# Side-chain chemistry at a nanobody interface with a Nocardia DUF6968 protein

This site on a DUF6968 family protein from Nocardia posed a mixed chemical problem: a nanobody had to accommodate exposed strand backbone, a partly polar helix face and arginine-bearing loops. Every structure and binding outcome described here was computed rather than measured.

Target sequence: MNAREFGPPLGTRTVATASGSVDVTIGRPRQDSARPRIYLCPYRIGDRADAYAEGIDQVHALMSAIHSVSAILKIPRDWPGN

Starting nanobody: QVQLQESGGGLVQAGGSLRLSCAASGRTFKRLSMGWFRQAPGKEREFVAAITFLGDITKYVDSVKGRFTISRDNSKNTVYLEMNSLKPEDTAVYYCGAAYTGSRGITAAELYAYWGQGTQVTVSS

Modelled complex:
């Protein structure tokens, strides 16, 4: 996912993991033009992953992105609020 | 939290067929994209096939296109891999994975949140 596809971020957080610090960026959820019932939330994990999480609305897609980050980095699912 | 259990592996002659199943436990199966990966001895786990959570997009590695079919049954919390025209190079441990990612990241193993324990597929000449 290049910079144009990602768009302006909603926010960035540095996350401490067992193997060091990782920058996480969450982008803005948006409707998928090719699949209009789907919302995409772009996210970036460190230097390796640019991906979209999917959901049936903007909130679901955002929560899917947060869950993906939590699962991949093995941190608590409630970490954004903690 | 999702637990995944593969089944359906075994020994089959070249040209034969197998159907792998991956049963998911947990409440979020229908919100997850699902994929099959395989790992031969001494090699990295490689992407085989994946299906998005709505089931509307599937992807395959080129070497299995036309021979393998991925499908999902959300009522049974199960994903399937139908493997036809099997070749000795298909021999590997096959892993089921689940991810929150969309179709563009669905081939990247590092984006998968949950993994099964694997099932062995052996294709003899």
């Amino acid at each position: 996912m290049n910079a144009r596809e990602f768009g302006p971020p909603l926010g960035t957080r540095t996350v401490a993991t067992a193997s060091g610090s990782v920058d996480v960026t969450i982008g803005r959820p948006r409707q998928d033009s090719a699949r209009p019932r789907i919302y995409l939330c772009p996210y970036r994990i460190g230097d390796r992953a640019d991906a979209y999480a999917e959901g049936i609305d903007q909130v679901h897609a955002l929560m899917s992105a947060i869950h993906s980050v939590s699962a991949i980095l093995k941190i608590p699912r409630d970490w954004p609020g903690n | 939290q999702v637990q995944l259990q593969e089944s359906g592996g075994g020994l089959v002659q070249a040209g034969g067929s197998l159907r792998l199943s991956c049963a998911a436990s947990g409440r979020t199966f229908k919100r997850l994209s699902m994929g099959w990966f395989r790992q031969a001895p001494g090699k990295e786990r490689e992407f085989v096939a994946a299906i998005t959570f709505l089931g509307d997009i599937t992807k395959y590695v080129d070497s299995v296109k036309g021979r393998f079919t991925i499908s999902r049954d959300n009522s049974k919390n199960t994903v399937y891999l139908e493997m036809n025209s099997l070749k000795p190079e298909d021999t590997a441990v096959y892993y089921c994975g689940a991810a929150y990612t969309g179709s563009r990241g669905i081939t990247a193993a590092e984006l998968y949140a949950y993994w099964g324990q694997g099932t062995q597929v052996t294709v003899s000449s």

Numbering is sequential along each chain, without an antibody scheme. Each round edited the binder's current best design, the baseline, which stayed in place unless outperformed.

## CDR2 and the target's charged residues

Round 1 tested p.Phe53Asn + p.Ile57Val. Binder Phe53 had rested against target Ile38, Glu54, Gly55 and Ile56, and binder Ile57 against target Arg35. In the model, binding moved downward from the baseline. No reliable pose emerged, but both replacements offered less nonpolar surface.

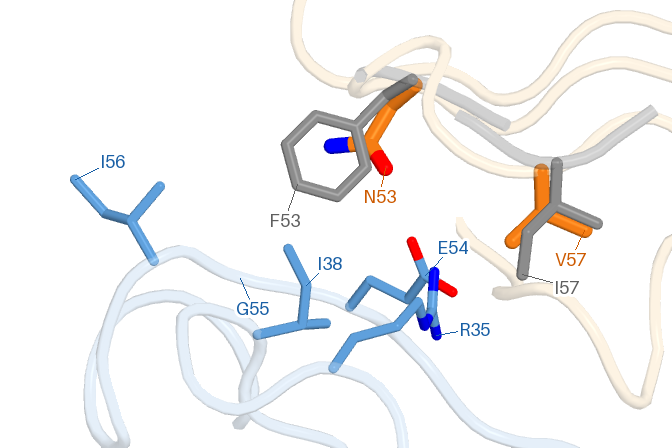
p.Phe53Asn + p.Ile57Val near target Arg35, Ile38 and Ile56, with old side chains gray, new ones orange and target residues blue. The close-ups each come from a single predicted structure, whose polar contacts are dashed; the text follows the consensus of the predictions, so the two can differ.

In round 2, p.Asp56Glu + p.Arg104Thr replaced the salt-bridge partners of target Arg35 and Glu5, respectively; the binder arginine had also touched target Tyr52. Predicted binding was weaker. The variant's placement was uncertain, though lengthening one charged side chain and removing another may have disturbed charge pairing.

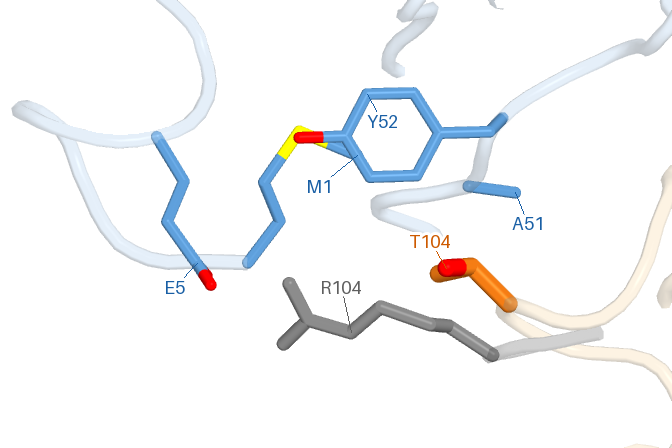
p.Arg104Thr overlaid on the baseline pose, near target Glu5 and Tyr52.

## CDR3 between strand and helix, with neighboring loops

Round 3 combined p.Phe53Met + p.Tyr100Met + p.Gly102His. The phenylalanine had covered the target's Ile38 patch. The tyrosine had lain along target Ser64, His67 and Ser68, and the tyrosine and glycine had made backbone hydrogen bonds with target Glu54 and Tyr52, respectively. The modelled interface was far worse than the baseline's, with no dependable geometry. Lost aromatic packing or crowding at the strand could have contributed.

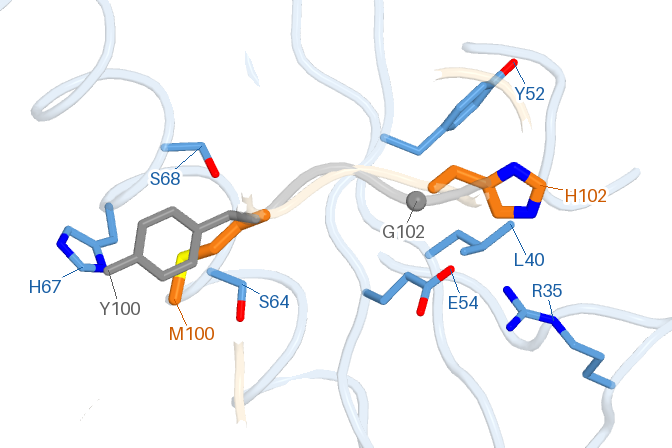
p.Tyr100Met + p.Gly102His beside target Tyr52, Glu54 and His67.

Round 4 introduced p.Arg31Phe + p.Tyr100Phe. In CDR1, binder Arg31 had touched target His60, while binder Tyr100 had supplemented its helix contacts with a hydrogen bond to target Arg77. This variant was predicted to bind more loosely. Its contacts were unresolved, and the missing hydroxyl could not be blamed separately from the CDR1 edit.

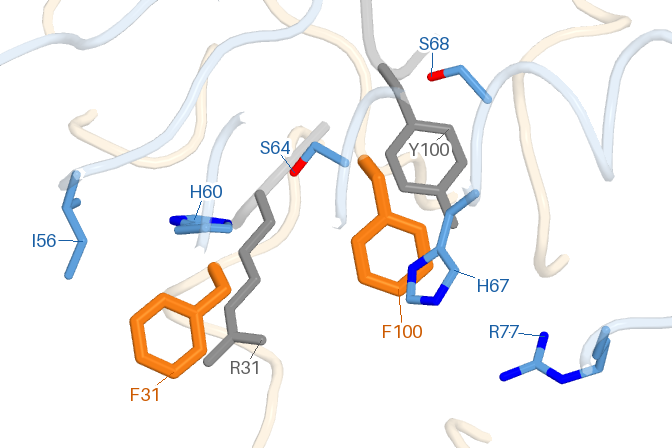
p.Arg31Phe + p.Tyr100Phe with target His60, His67 and Arg77.

In round 5, p.Arg31Ser + p.Tyr100Val + p.Leu111Asn changed residues that had met the target at His60, the helix around His67, and Ala49 and Ala51, respectively. The edits were predicted to strongly disfavor complex formation. No clear arrangement was found; smaller or more polar side chains plausibly left these surfaces poorly covered.

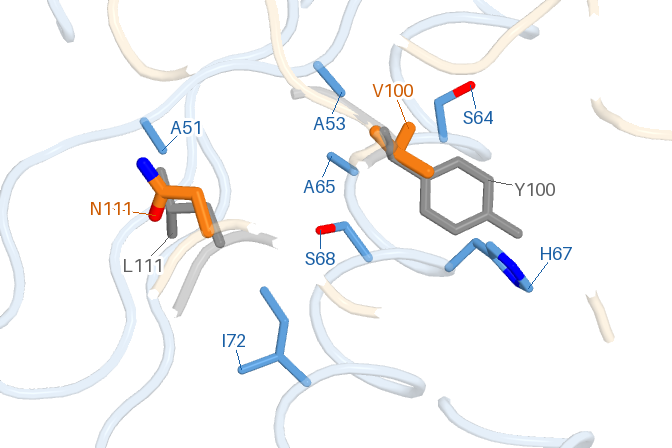
p.Tyr100Val + p.Leu111Asn near target Ala51, His67 and Ile72.

## The target's Arg35 loop and Tyr52 strand

Round 6 applied p.Arg31Leu + p.Asp56Trp + p.Ile57Met. The arginine had contacted target His60, and the other two residues target Arg35. The variant performed worse than the baseline in the prediction. It could not be placed reliably, although tryptophan's inability to form a salt bridge offered one explanation.

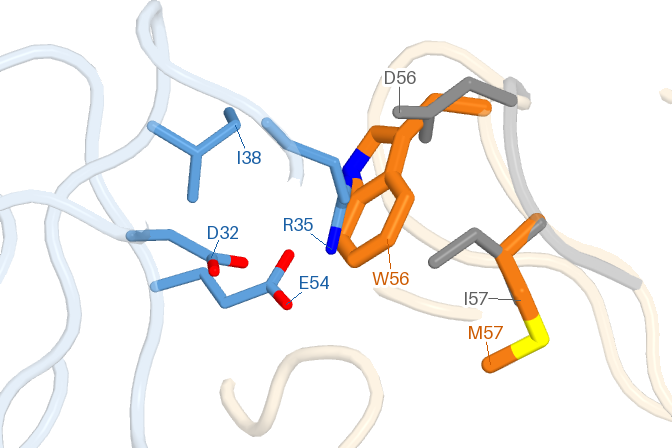
p.Asp56Trp + p.Ile57Met overlaid on the baseline pose, near target Arg35 and Ile38.

Round 7, p.Ile57Tyr + p.Gly102Arg, altered the side chain against target Arg35 and the glycine paired with target Tyr52. Modelled binding fell sharply, leaving no trustworthy pose. As with histidine earlier, a bulky replacement for glycine may have fitted poorly against the strand.

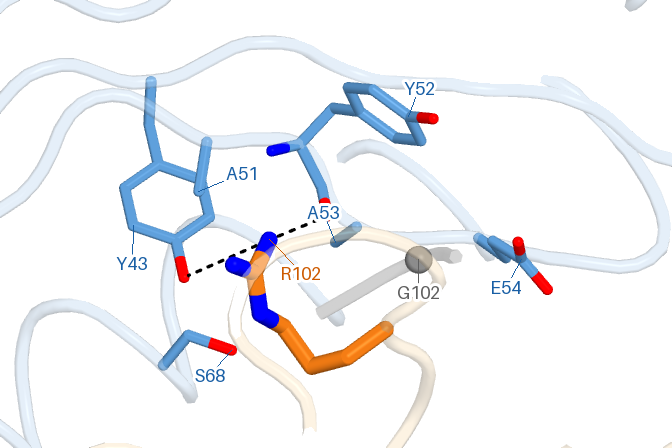
p.Gly102Arg beside target Tyr43, Tyr52 and Glu54.

## The target's Ile38 and Ala51 patches

Round 8 tested p.Phe53Leu + p.Leu111Trp. Binder Phe53 had spanned target Ile38 and Glu54 through Ile56, and binder Leu111 had reached target Ala49 and Ala51. Predicted binding was stronger, and both edits entered the baseline.

Binder Trp111 lay against target Tyr43, Arg48, Ala51 and Ile72, suggesting that its broad indole bridged strand, loop and helix where leucine could not. Binder Leu53 retained target Ile38 and Glu54. Elsewhere, binder Leu54 gained contact with target Arg37, binder Thr101 traded a hydrogen bond to target Tyr52 for packing against target Tyr43, and binder Ser103 lost its backbone bond to target Glu54. Neither edit was tested alone.

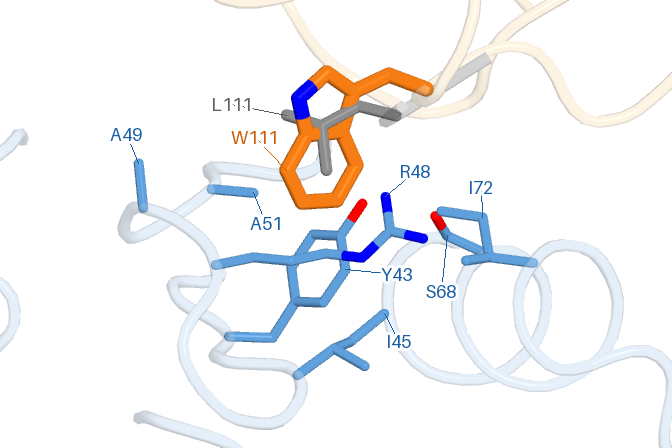
p.Leu111Trp among target Tyr43, Arg48, Ala51 and Ile72.

In round 9, p.Arg31Leu + p.Leu53Phe + p.Trp111Leu restored the original residues at both patches and replaced an arginine then touching target Ile56 and His60. The computed interface was far poorer than the baseline's. New contacts could not be assigned, but the result was consistent with losing the indole's reach.

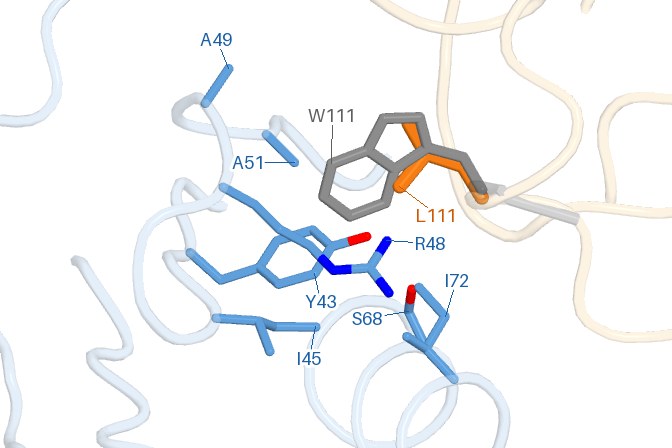
p.Trp111Leu overlaid on the baseline pose, among target Tyr43, Arg48 and Ile72.

Round 10 introduced p.Leu53Tyr + p.Glu110Ala. The leucine had contacted target Ile38 and Glu54, whereas the CDR3 glutamate had only grazed target Arg48 and Ile72. The variant was predicted to bind much more loosely and had no settled pose. Tyrosine might have crowded its patch, but the known contacts did not explain so large a loss.

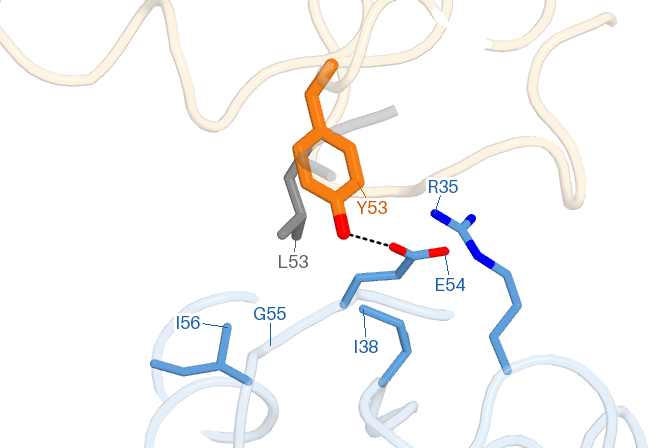
p.Leu53Tyr near target Ile38, Glu54 and Ile56.

## The target helix and surrounding loops

Round 11 applied p.Leu54Tyr + p.Tyr100Asn. The CDR2 leucine had leaned on target Arg37 and Ile38, and the tyrosine on target Ser64, His67 and Ser68. By prediction, the pair greatly disfavored complex formation. The geometry was indeterminate; asparagine was perhaps too small to replace a ring along the helix.

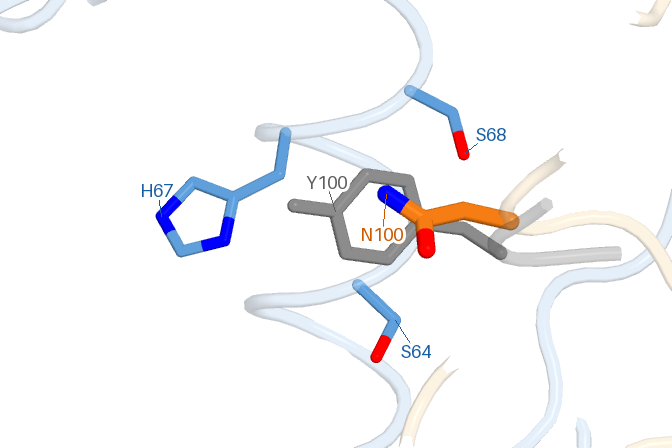
p.Tyr100Asn facing target Ser64, His67 and Ser68.

Round 12 combined p.Arg31Tyr + p.Ser103Trp. The arginine had touched target Ile56 and His60, and the CDR3 serine had hydrogen-bonded to target Arg4. In the model, the variant outperformed the baseline, and both edits were carried forward.

Binder Tyr31 kept contact with target His60. Binder Trp103 settled against target Arg4 and Tyr52 and regained the backbone bond to target Glu54, although binder Gly102 lost its bond to target Tyr52. An indole suits both arginine and aromatic neighbors, which may have helped, but the two edits' contributions were not separated.

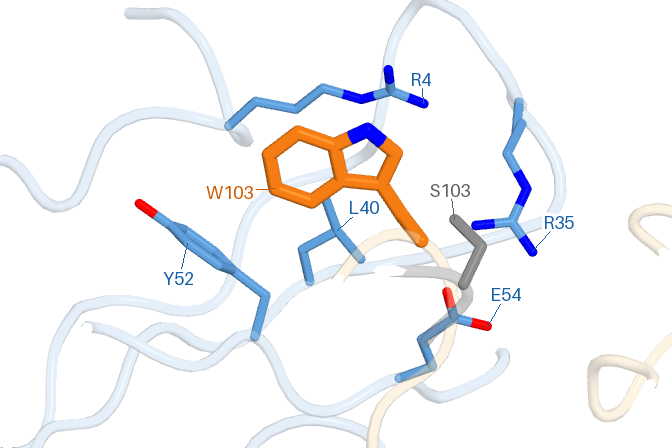
p.Ser103Trp beside target Arg4, Tyr52 and Glu54.

In round 13, p.Leu54Met + p.Tyr100Trp changed the residues lying against target Arg37 and Ile38 and against the helix, respectively. Computed binding dropped far below the baseline, without a credible pose. Given the earlier losses with smaller residues, binder position 100 may have required tyrosine's particular shape and polarity more than bulk.

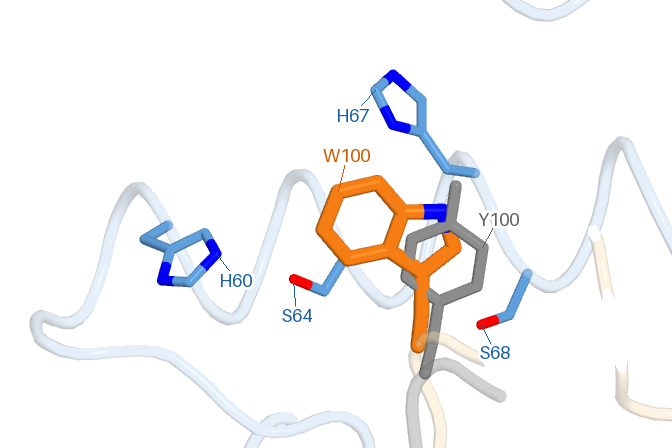
p.Tyr100Trp facing target His60, Ser64, His67 and Ser68.

Round 14, p.Tyr31Thr + p.Asp56Tyr, replaced the ring against target His60 and the carboxylate paired with target Arg35. Binding was predicted to be much weaker. Although the new contacts were unknown, the missing negative charge and reduced CDR1 surface were both plausible causes.

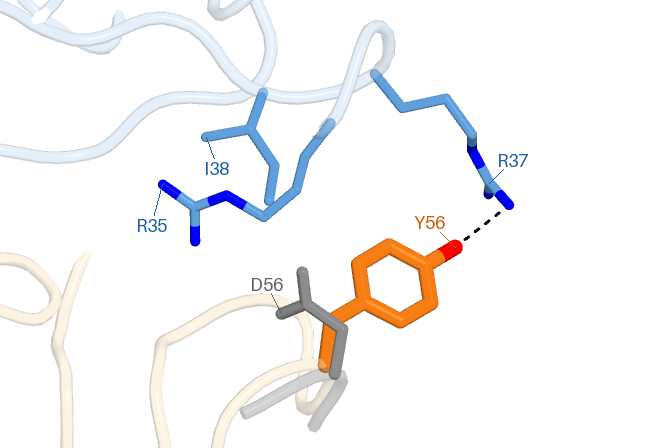
p.Asp56Tyr near target Arg35, Arg37 and Ile38.

## The target surface around Tyr43 and Ala71

Round 15 tested p.Leu32Met + p.Thr101Val + p.Ala113Pro. The CDR1 leucine had made no steady target contact. In CDR3, the threonine had touched target Tyr43 and Tyr52, and the alanine had brushed target Ala71. The predicted interface was better than the baseline's, and all three edits were kept.

Binder Pro113 rested on target Ala71 and Ile72, binder Val101 retained only target Tyr43, and binder Met32 still lacked a steady partner. Proline may have added nonpolar contact while stiffening the loop, and valine may have suited its aromatic neighbor, but no single edit could be credited.

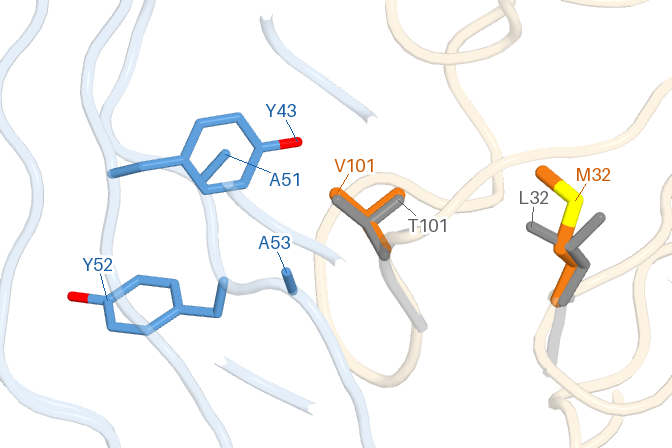
p.Leu32Met + p.Thr101Val, shown with target Tyr43, Ala51 and Tyr52.

Round 16 introduced p.Leu54Arg + p.Trp111Ile + p.Tyr114Phe. The leucine had contacted target Arg37 and Ile38, the tryptophan target Tyr43, Arg48, Ala51 and Ile72, and the tyrosine target Ala71. The variant was predicted to bind far more loosely, and its orientation was uncertain. Repulsion near target Arg37 or loss of the indole could have been responsible.

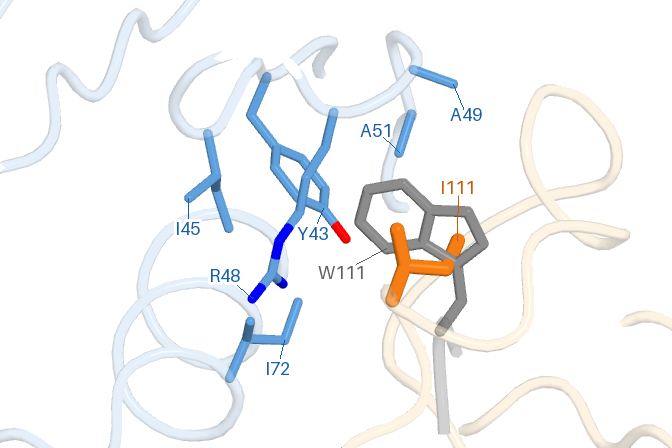
p.Trp111Ile among target Tyr43, Arg48, Ala51 and Ile72.

## The whole interface

The best design came from round 15 and was predicted to bind far better than the start. It carried p.Arg31Tyr + p.Leu32Met + p.Phe53Leu + p.Thr101Val + p.Ser103Trp + p.Leu111Trp + p.Ala113Pro.

Final nanobody: QVQLQESGGGLVQAGGSLRLSCAASGRTFKYMSMGWFRQAPGKEREFVAAITLLGDITKYVDSVKGRFTISRDNSKNTVYLEMNSLKPEDTAVYYCGAAYVGWRGITAAEWYPYWGQGTQVTVSS

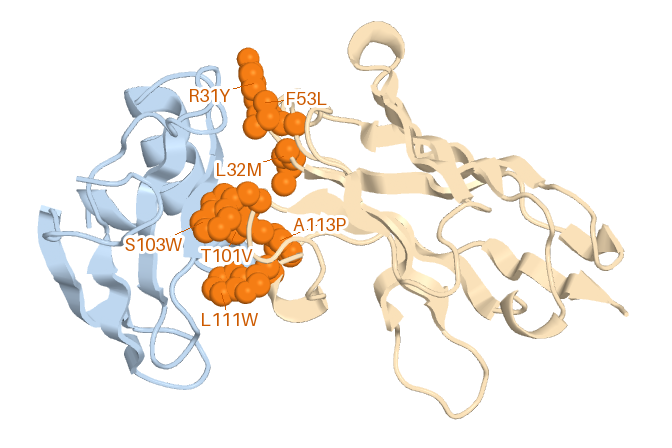
The final complex, with the target pale blue, the binder pale orange and side chains differing from the start as orange spheres.

The predictions favored an aromatic CDR3: Tyr100 along the target helix, Trp103 against target Arg4 and Tyr52, and Trp111 reaching target Tyr43, Arg48 and Ile72. Backbone bonds from binder positions 100 and 103 engaged target Glu54, while the binder's compact, nonpolar Val101 and Pro113 supplied further packing. In the other loops, the favored binder placed Tyr31 against target His60, Leu53 and Leu54 around target Ile38, and Asp56 and Ile57 at target Arg35.

The predictions disfavored variants that replaced binder Tyr100 or Asp56, put bulk at binder Gly102, shrank binder Trp111, or exchanged the branched aliphatic residues of CDR2 for polar or aromatic ones. Because edits always came in groups, each positional preference remained an inference.